# Mutating an antibody Fv against a bacterial plasmid stabilization protein

Target, a bacterial plasmid stabilization protein: MAQVRITDWCKSQKIPRLPTAMLPGFLKKLELLASDPFYGKPLRRDLARYRSVRLGRYRIVYRYQAETDTVWIVTVGIRKAGSRQDVYRELGRLLGGS

Starting Fv, numbered sequentially along each chain: VH: QVQLVQSGAEVKKPGSSVKVSCKASGGSISNLVISWVRQAPGQGLEWMGWIDPSRDDTNYAQKFQGRVIITADESSNTAYMELNSLKSEDTAVYYCAKLLNEDDYYGYDYYYNAFDIWGQGTMVTVSS VL: DIVLTQTPLSLPVSLGDQASISCRSSQSSSIIQELVYGHWYLQKPGQSPKLLIYKVSNRYSGVPDRFSGSGSGTDFTLKISRVEAEDLGVYFCSQSLLPISTTFGAGTKLELK

Co-folded model of the target and the binder:
């Protein structure tokens, strides 16, 4: 079983904004990732080091660190292609626009 | 600094309802997460529920689900807790409290922190 | 349901003593441990609770540095390095689970021997 960790940014900026009704499903997906870190589909291009798992309209974006057998949850957000609020576009901005 | 001032003590009969108010000053209630916590005489603290007006979201402790209603009125800057079907076991001091909101790197420290500012408490006595 | 076990329930001290109060959650999941935070409050007679320590180890504004917190969100400790008369009262631990709920421990009465 891999260790599941959540980045400080995700804990402070994303998880508190999840609807309360989504939290049981969110926890269940994290348990799934602990047992199978490669369950999520790999992302492409500038996000190629990440994988994602579906949670309704939301996506849980994570990275597997094999050296420590750790799944790092980096963000969770709505998938809305073409929108500025899209989870993948937001992550891309964080990575490139610091 | 935010202050929370609660309505005065109430004496109620079993089977009735009580609605306690919690008026905020020094900040807009729409920017606060307000929780309700009660304390029976000589006993510990018991969380009842939260309201987050900015997300239009409430959550109640399972013990109170179906009996408690927590609301916020932005125009009066006041949160309310209504407890229905009162029993003698509901005799307690009822507190409102706000979630500590820390600044962070992104300016959003919106989270399930401790309660930093508490109202003065409202004694509700339920007796036949 | 989360249960917080606070130990001891009564802690008699002399002024100047070190005091230590423990709080342990019924949580067993390492994933839940990533989502919970522990906090400490002091309640003096006739007063509302006052925040001392939030997120395990952060002192709230105005809290003296003789108070310290350590541990994890599921197993955390409050220490008072030198108890003063103003520190007497009932200490409550609490745990907040993002974004669902808050639970309180039963309390520890810090009192003179």
């Amino acid at each position: 079983m891999a260790q599941v960790r959540i980045t400080d940014w995700c804990k402070s900026q994303k998880i508190p904004r999840l609807p309360t009704a989504m939290l049981p499903g969110f926890l269940k997906k994290l348990e799934l990732l602990a047992s199978d870190p490669f369950y999520g589909k790999p992302l492409r291009r500038d996000l190629a080091r990440y994988r994602s798992v579906r949670l309704g309209r939301y996506r849980i974006v994570y990275r597997y660190q094999a050296e420590t057998d750790t799944v790092w949850i980096v963000t969770v957000g709505i998938r809305k292609a073409g929108s500025r609020q899209d989870v993948y576009r937001e992550l891309g901005r964080l990575l490139g626009g610091s | 600094q935010v202050q929370l001032v609660q309505s005065g003590a109430e004496v109620k009969k079993p089977g009735s309802s009580v609605k306690v108010s919690c008026k905020a000053s020094g900040g807009s209630i729409s920017n606060l997460v307000i929780s309700w916590v009660r304390q029976a005489p000589g006993q510990g603290l018991e969380w009842m529920g939260w309201i987050d007006p900015s997300r239009d979201d409430t959550n109640y402790a399972q013990k109170f689900q179906g009996r408690v209603i927590i609301t916020a009125d932005e125009s009066s800057n006041t949160a309310y807790m209504e407890l229905n079907s009162l029993k003698s076991e509901d005799t307690a001091v009822y507190y409102c409290a706000k979630l500590l909101n820390e600044d962070d790197y992104y300016g959003y420290d919106y989270y399930y922190n401790a309660f930093d500012i508490w109202g003065q408490g409202t004694m509700v006595t339920v007796s036949s | 349901d989360i249960v917080l076990t606070q130990t001891p329930l009564s802690l008699p001290v002399s002024l100047g003593d070190q005091a230590s109060i423990s709080c342990r959650s019924s949580q067993s999941s390492s994933i839940i441990q990533e989502l919970v935070y522990g906090h400490w409050y002091l309640q003096k007679p006739g007063q509302s609770p006052k925040l001392l320590i939030y997120k395990v180890s952060n002192r709230y504004s105005g809290v003296p540095d003789r108070f310290s917190g350590s541990g994890s969100g599921t197993d955390f400790t409050l220490k008072i390095s030198r108890v003063e008369a103003e520190d007497l009262g009932v200490y409550f631990c609490s745990q907040s689970l993002l974004p669902i709920s808050t639970t309180f421990g039963a309390g520890t009465k810090l009192e003179l021997k």

All structures and outcomes here are model predictions, untested by experiment.

1. What do VL I32L and VL I100F do to binding? They are predicted to weaken it. One mutation reshapes an aliphatic side chain in CDR-L1, and the other adds a ring in CDR-L3. Neither design settles into a reliable pose, so contacts cannot explain the loss. The starting Fv remains the parent sequence, the best so far.

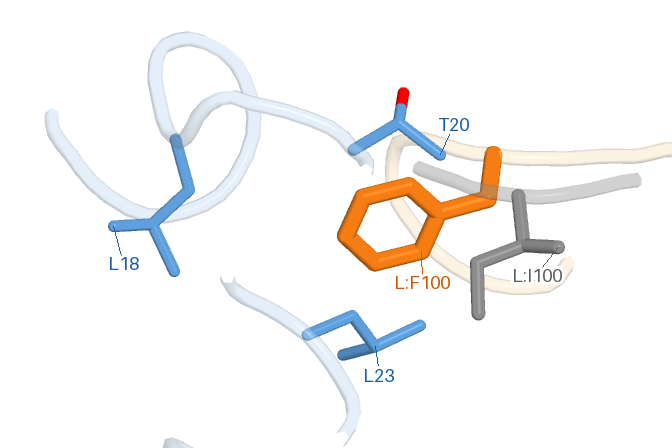
VL I100F near target L18, T20 and L23, with the old side chain gray, the new one orange and target residues blue. Each close-up shows one of several predicted models, with close polar atoms joined by dashes; the text follows the consensus of the predictions, so the two can differ.

2. Should I expect VL P99R and VL I100L to leave binding intact, or change it? Expect a large change for the better. A well-defined pose now emerges. In CDR-L3, VL R99 hydrogen-bonds to target T20 and the backbone of target P16 and L18, and rests against target T20 and L23. VL L100 meets target L23 and P24. Arginine offers hydrogen-bond donors that proline lacks, a plausible anchor, though the credit is shared. Both mutations enter the parent sequence.

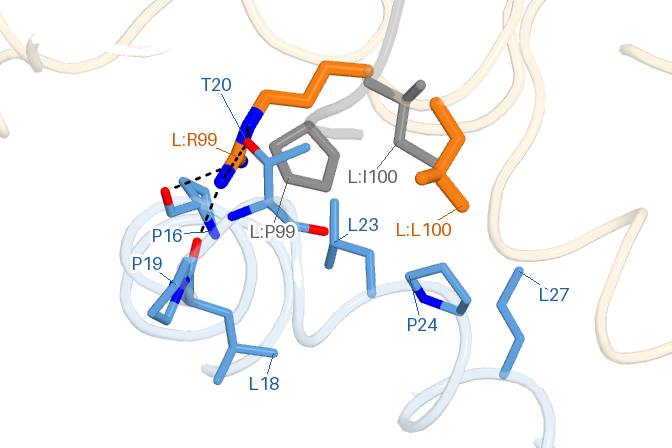
VL P99R and I100L with target P16, L18, T20, L23 and P24.

3. What's the effect of VL I31M, L97D and R99K on binding? Negative, and strongly so in the prediction. In the parent sequence, VL I31 sits against target V4, L30 and E31, VL L97 grazes target L27, and VL R99 supplies its hydrogen bonds. The variant has no dependable pose and is dropped. Lysine may not reproduce arginine's network, and aspartate may suit a leucine neighbor poorly.

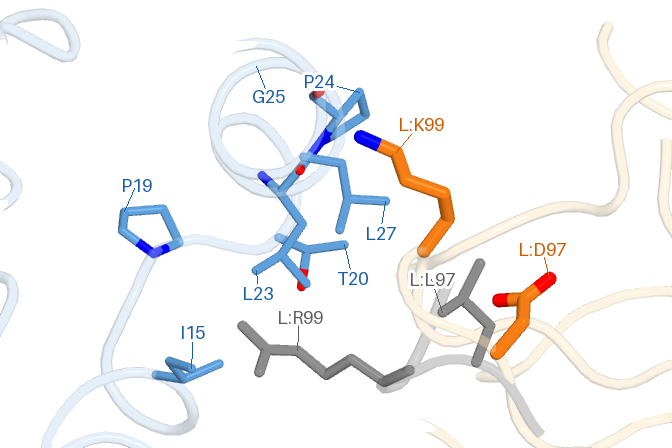
VL R99K and L97D, overlaid on the earlier pose, near target T20, L23 and L27.

4. Do VH S54V and VL L98Y do anything to binding at all? Yes, they are predicted to weaken it greatly. VH position 54, in CDR-H2, has no lasting target contact either way. VL L98 touches target L23, and tyrosine extends that contact to target I15 and P16. These contacts do not account for the loss, and the parent sequence stands.

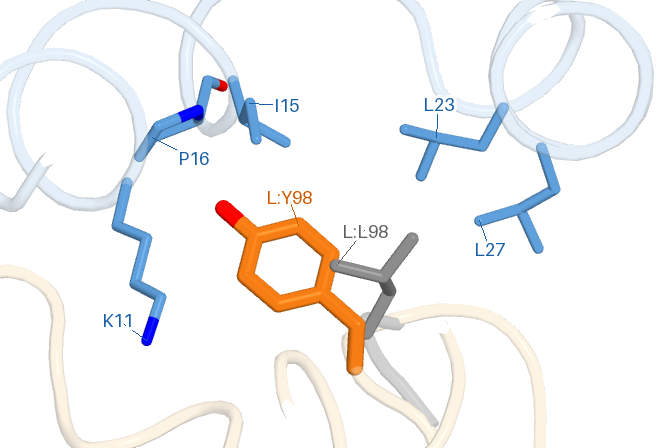
VL L98Y with target I15, P16 and L23.

5. Would you expect VH Y108V and VL S30M to loosen this binder's hold? Yes, the modelled hold loosens. VH Y108, in CDR-H3, lies against target P16 and R17 and hydrogen-bonds to the latter, whereas valine only brushes target S12. VL M30 keeps serine's contact with target Q3 but loses its hydrogen bond to the target V4 backbone. Both mutations remove a hydroxyl, either loss could matter, and neither is kept.

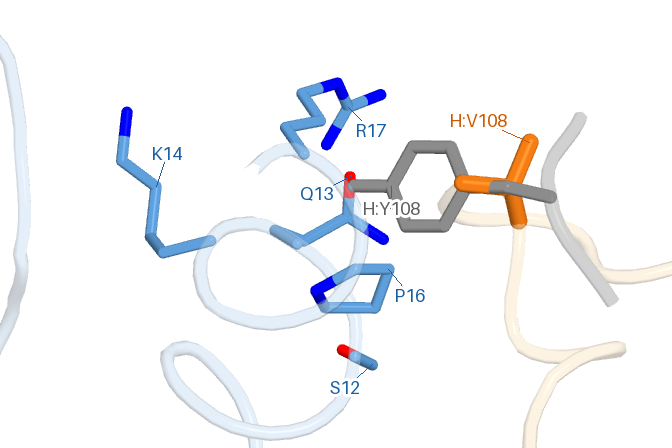
VH Y108V near target S12, P16 and R17.

6. Is the variant with VH D57E and VL L98Y a gain or a loss for binding? A predicted gain. The longer VH E57 keeps a hydrogen bond to target T20 and adds one to that residue's backbone. VL Y98 again spans target I15, P16 and L23, now also hydrogen-bonding to the target K11 backbone. The pose shifts, bringing VL I32 onto target L27 and parting VL S30 from the target. Step 4 differs only in its VH mutation, suggesting that D57E helps, S54V hurts, or both. This variant becomes the parent sequence.

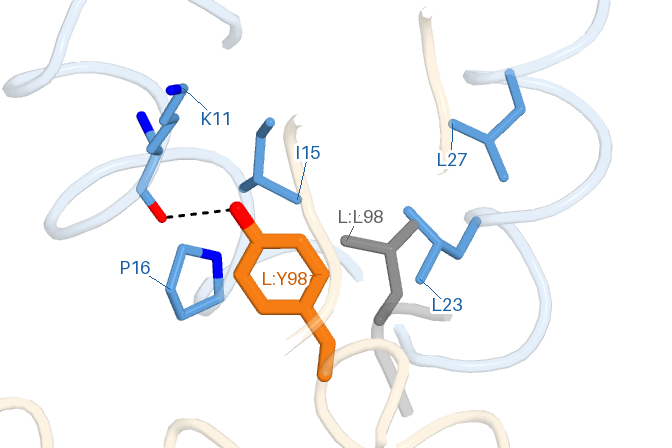
VL L98Y with target K11, I15, P16 and L23.

7. What do VL S29Y and VL L100R do to binding? They sharply weaken predicted binding. VL S29 only skims target E31, while VL L100 nestles against target T20, L23 and P24. The variant cannot be placed with confidence. A charge on that largely nonpolar patch may be costly, as may tyrosine's bulk in CDR-L1. Both mutations are discarded.

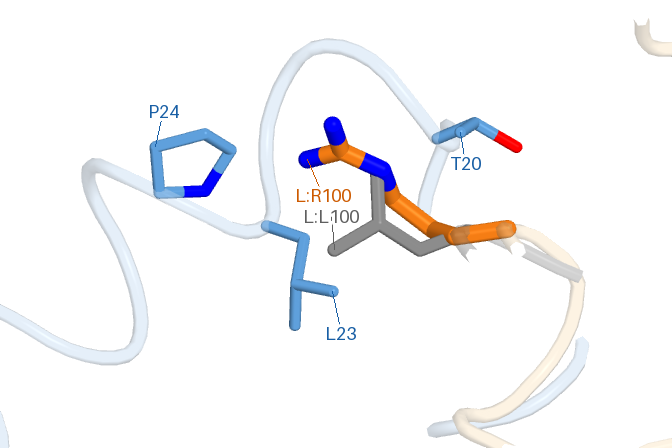
VL L100R near target T20, L23 and P24.

8. Should I expect VH N59D and VH Y106S to leave binding intact, or change it? Expect it to become much worse. Beforehand, VH N59 touches target T20 and VH Y106 leans on target W9 and Q13. Afterward, no reliable pose remains. Serine gives up the aromatic surface facing tryptophan, and aspartate adds a charge near VH E57, so either could be responsible. The parent sequence is unchanged.

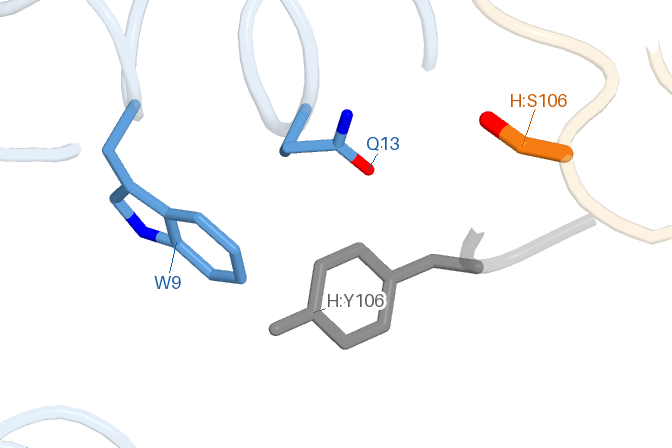
VH Y106S, overlaid on the earlier pose, near target W9 and Q13.

9. What's the effect of VH S54V, VH Y110P and VL S30K on binding? Strongly negative, as computed. None of the original residues holds a steady target contact, and of the replacements only VL K30 grazes target V4. Yet the pose moves, and among other changes VH W50 leaves target T20 and VH Y111 leaves target P16. Proline may reshape CDR-H3, and S54V now appears in a second large loss. All three are rejected.

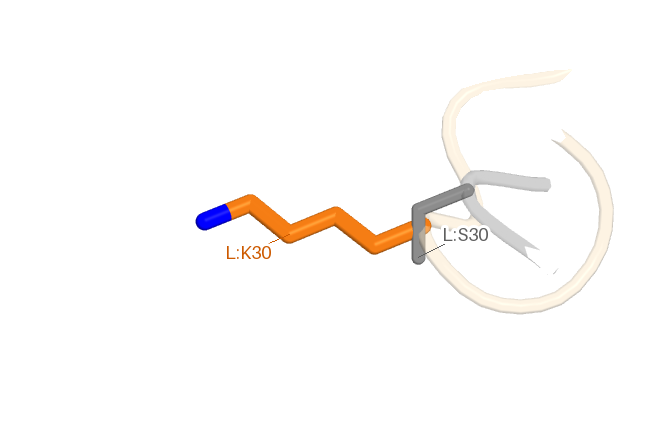
VL S30K, with no target residue close enough to draw.

10. Do VH Y108E and VL E34D do anything to binding at all? Yes, they are expected to weaken it severely. VH Y108 rests on target R17, but glutamate finds no stable partner despite its complementary charge. VL D34 preserves glutamate's salt bridge with target R5 and hydrogen bond to the target I6 backbone. The pose shifts, and VH E57 loses its bond to the target T20 backbone. Removing the ring is a plausible cause, echoing step 5. Neither mutation is retained.

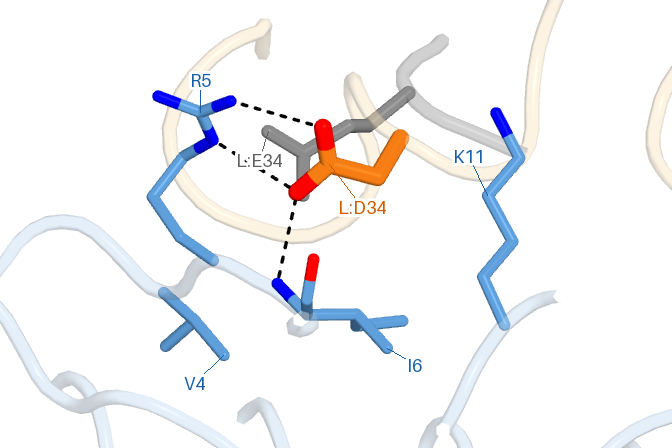
VL E34D with target R5, I6 and K11.

11. Would you expect VH D104E, VL E34L and VL Y98L to loosen the hold? Yes, it is predicted to loosen. VH position 104 loses its faint contact with target Q13. VL L34 trades the target R5 salt bridge for nonpolar contact with target V4 and I6. VL L98 still meets target I15 and L23, but lacks tyrosine's reach to target P16 and the K11 backbone. VL R99 gains hydrogen bonds in the shifted pose, apparently without compensating. The parent sequence stays.

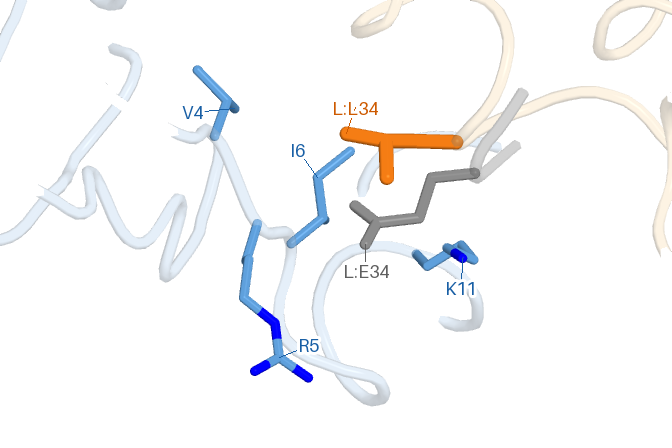
VL E34L with target V4, R5, I6 and K11.

12. Is the variant with VH R55M, VH D104Y and VL I31D a gain or a loss? A large predicted loss, with no trustworthy pose. In the parent sequence, VH R55 and D104 only brush target P16 and Q13, respectively. VL I31 fits against target V4, L30 and E31, so aspartate there is the likeliest culprit: it would put a negative charge beside two hydrophobic residues and a glutamate. The variant is set aside.

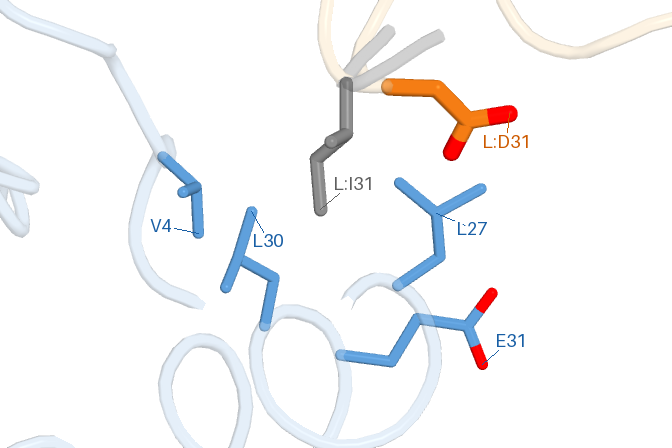
VL I31D near target V4, L30 and E31.

13. What do VH N59H and VH D104Q do to binding? They weaken it greatly in the model. Histidine touches target T20 as asparagine does, and glutamine loses the slight contact with target Q13. These small differences explain little, but the pose shifts, separating VH W50 from target T20, VH Y111 from target P16 and VL I32 from target L27. Neither mutation carries forward.

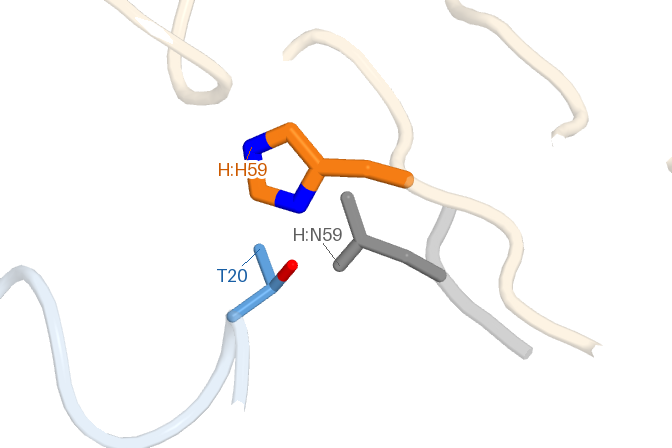
VH N59H beside target T20.

14. Should I expect VH D56G, VL E34L and VL L35F to leave binding intact, or change it? Expect a change for the better. VH position 56 has no steady target contact before or after. VL L34 again exchanges the salt bridge for target V4 and I6. VL L35 touches target I6 and K11, whereas phenylalanine reaches target I6, I15, L27 and L30. As the pose shifts, VH R55 hydrogen-bonds to the target P16 and L18 backbone and VH Y108 to target D8, while VL Y98 loses its target K11 bond. Since E34L also appears in the loss at step 11, the ring filling a hydrophobic patch is an appealing explanation, though not isolated. All three join the parent sequence.

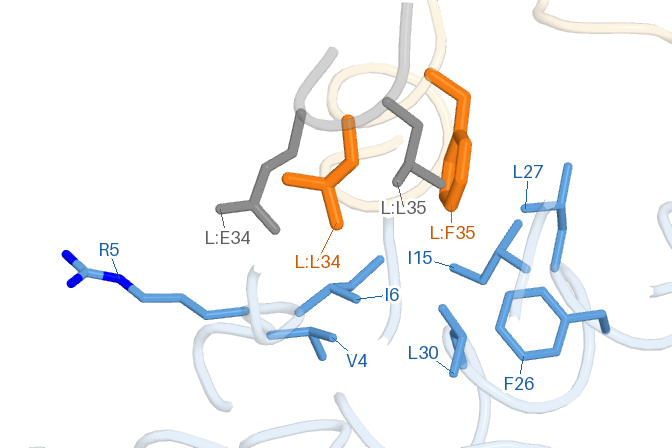
VL L35F and E34L with target V4, I6, I15, L27 and L30.

15. What's the effect of VH R55Q, VH N59H and VL R99Q on binding? Strongly negative, by prediction. VH R55 bonds to the target P16 and L18 backbone, and VL R99 to target T20 and the I15 and L18 backbone. VH N59 only skims target T20. The variant has no clear pose, perhaps because shorter, neutral glutamines cannot replace the arginines' hydrogen bonds. It is not adopted.

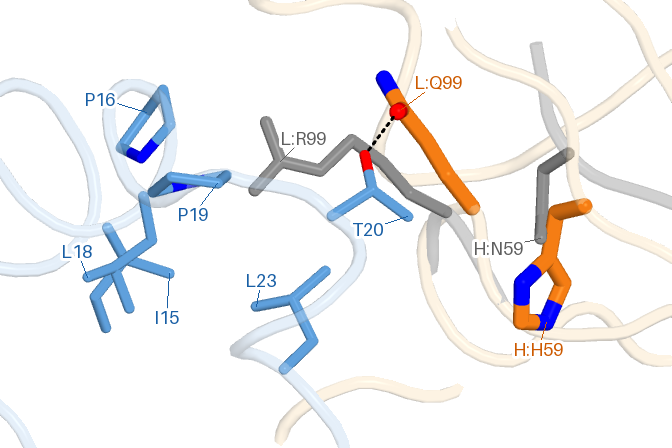
VL R99Q and VH N59H near target I15, L18, T20 and L23.

The best design comes from step 14 and carries VH D56G and D57E with VL E34L, L35F, L98Y, P99R and I100L. It has a confidently modelled interface and is predicted to bind far better than the start.

Final Fv: VH: QVQLVQSGAEVKKPGSSVKVSCKASGGSISNLVISWVRQAPGQGLEWMGWIDPSRGETNYAQKFQGRVIITADESSNTAYMELNSLKSEDTAVYYCAKLLNEDDYYGYDYYYNAFDIWGQGTMVTVSS VL: DIVLTQTPLSLPVSLGDQASISCRSSQSSSIIQLFVYGHWYLQKPGQSPKLLIYKVSNRYSGVPDRFSGSGSGTDFTLKISRVEAEDLGVYFCSQSLYRLSTTFGAGTKLELK

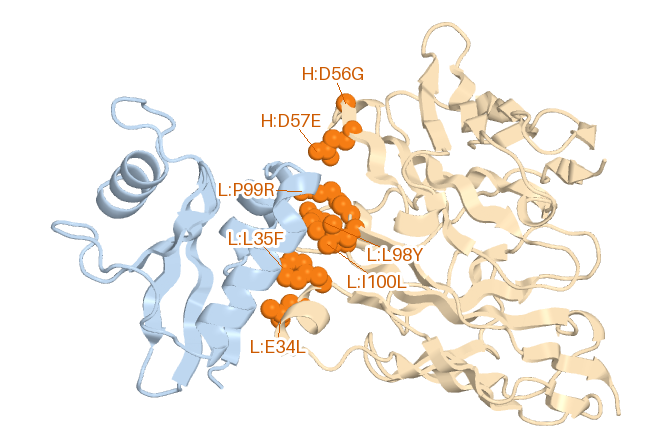
The whole final complex, with the target pale blue, the binder pale orange and side chains that differ from the start as orange spheres.

The predictions favor hydrophobic side chains against the target's V4, I6, I15, L23, P24, L27 and L30, supplied by VL I31, L34, F35, Y98 and L100. They also favor hydrogen bonds along the target's stretch from I15 to T20, with arginines at VL 99 and VH 55 reaching the backbone and glutamate at VH 57 engaging target T20. VH 108 appears to suit tyrosine, which finally meets target D8, K11 and S12. The salt bridge to target R5 seems dispensable.

The predictions disfavor variants that put charges at VL 31, 97 or 100, replace either arginine, or remove the rings at VH 106 or 108. Variants with VH S54V, or changes at VH 59 or 104, also fare poorly despite little direct contact there. Every step combines mutations, so each single-position preference remains an inference.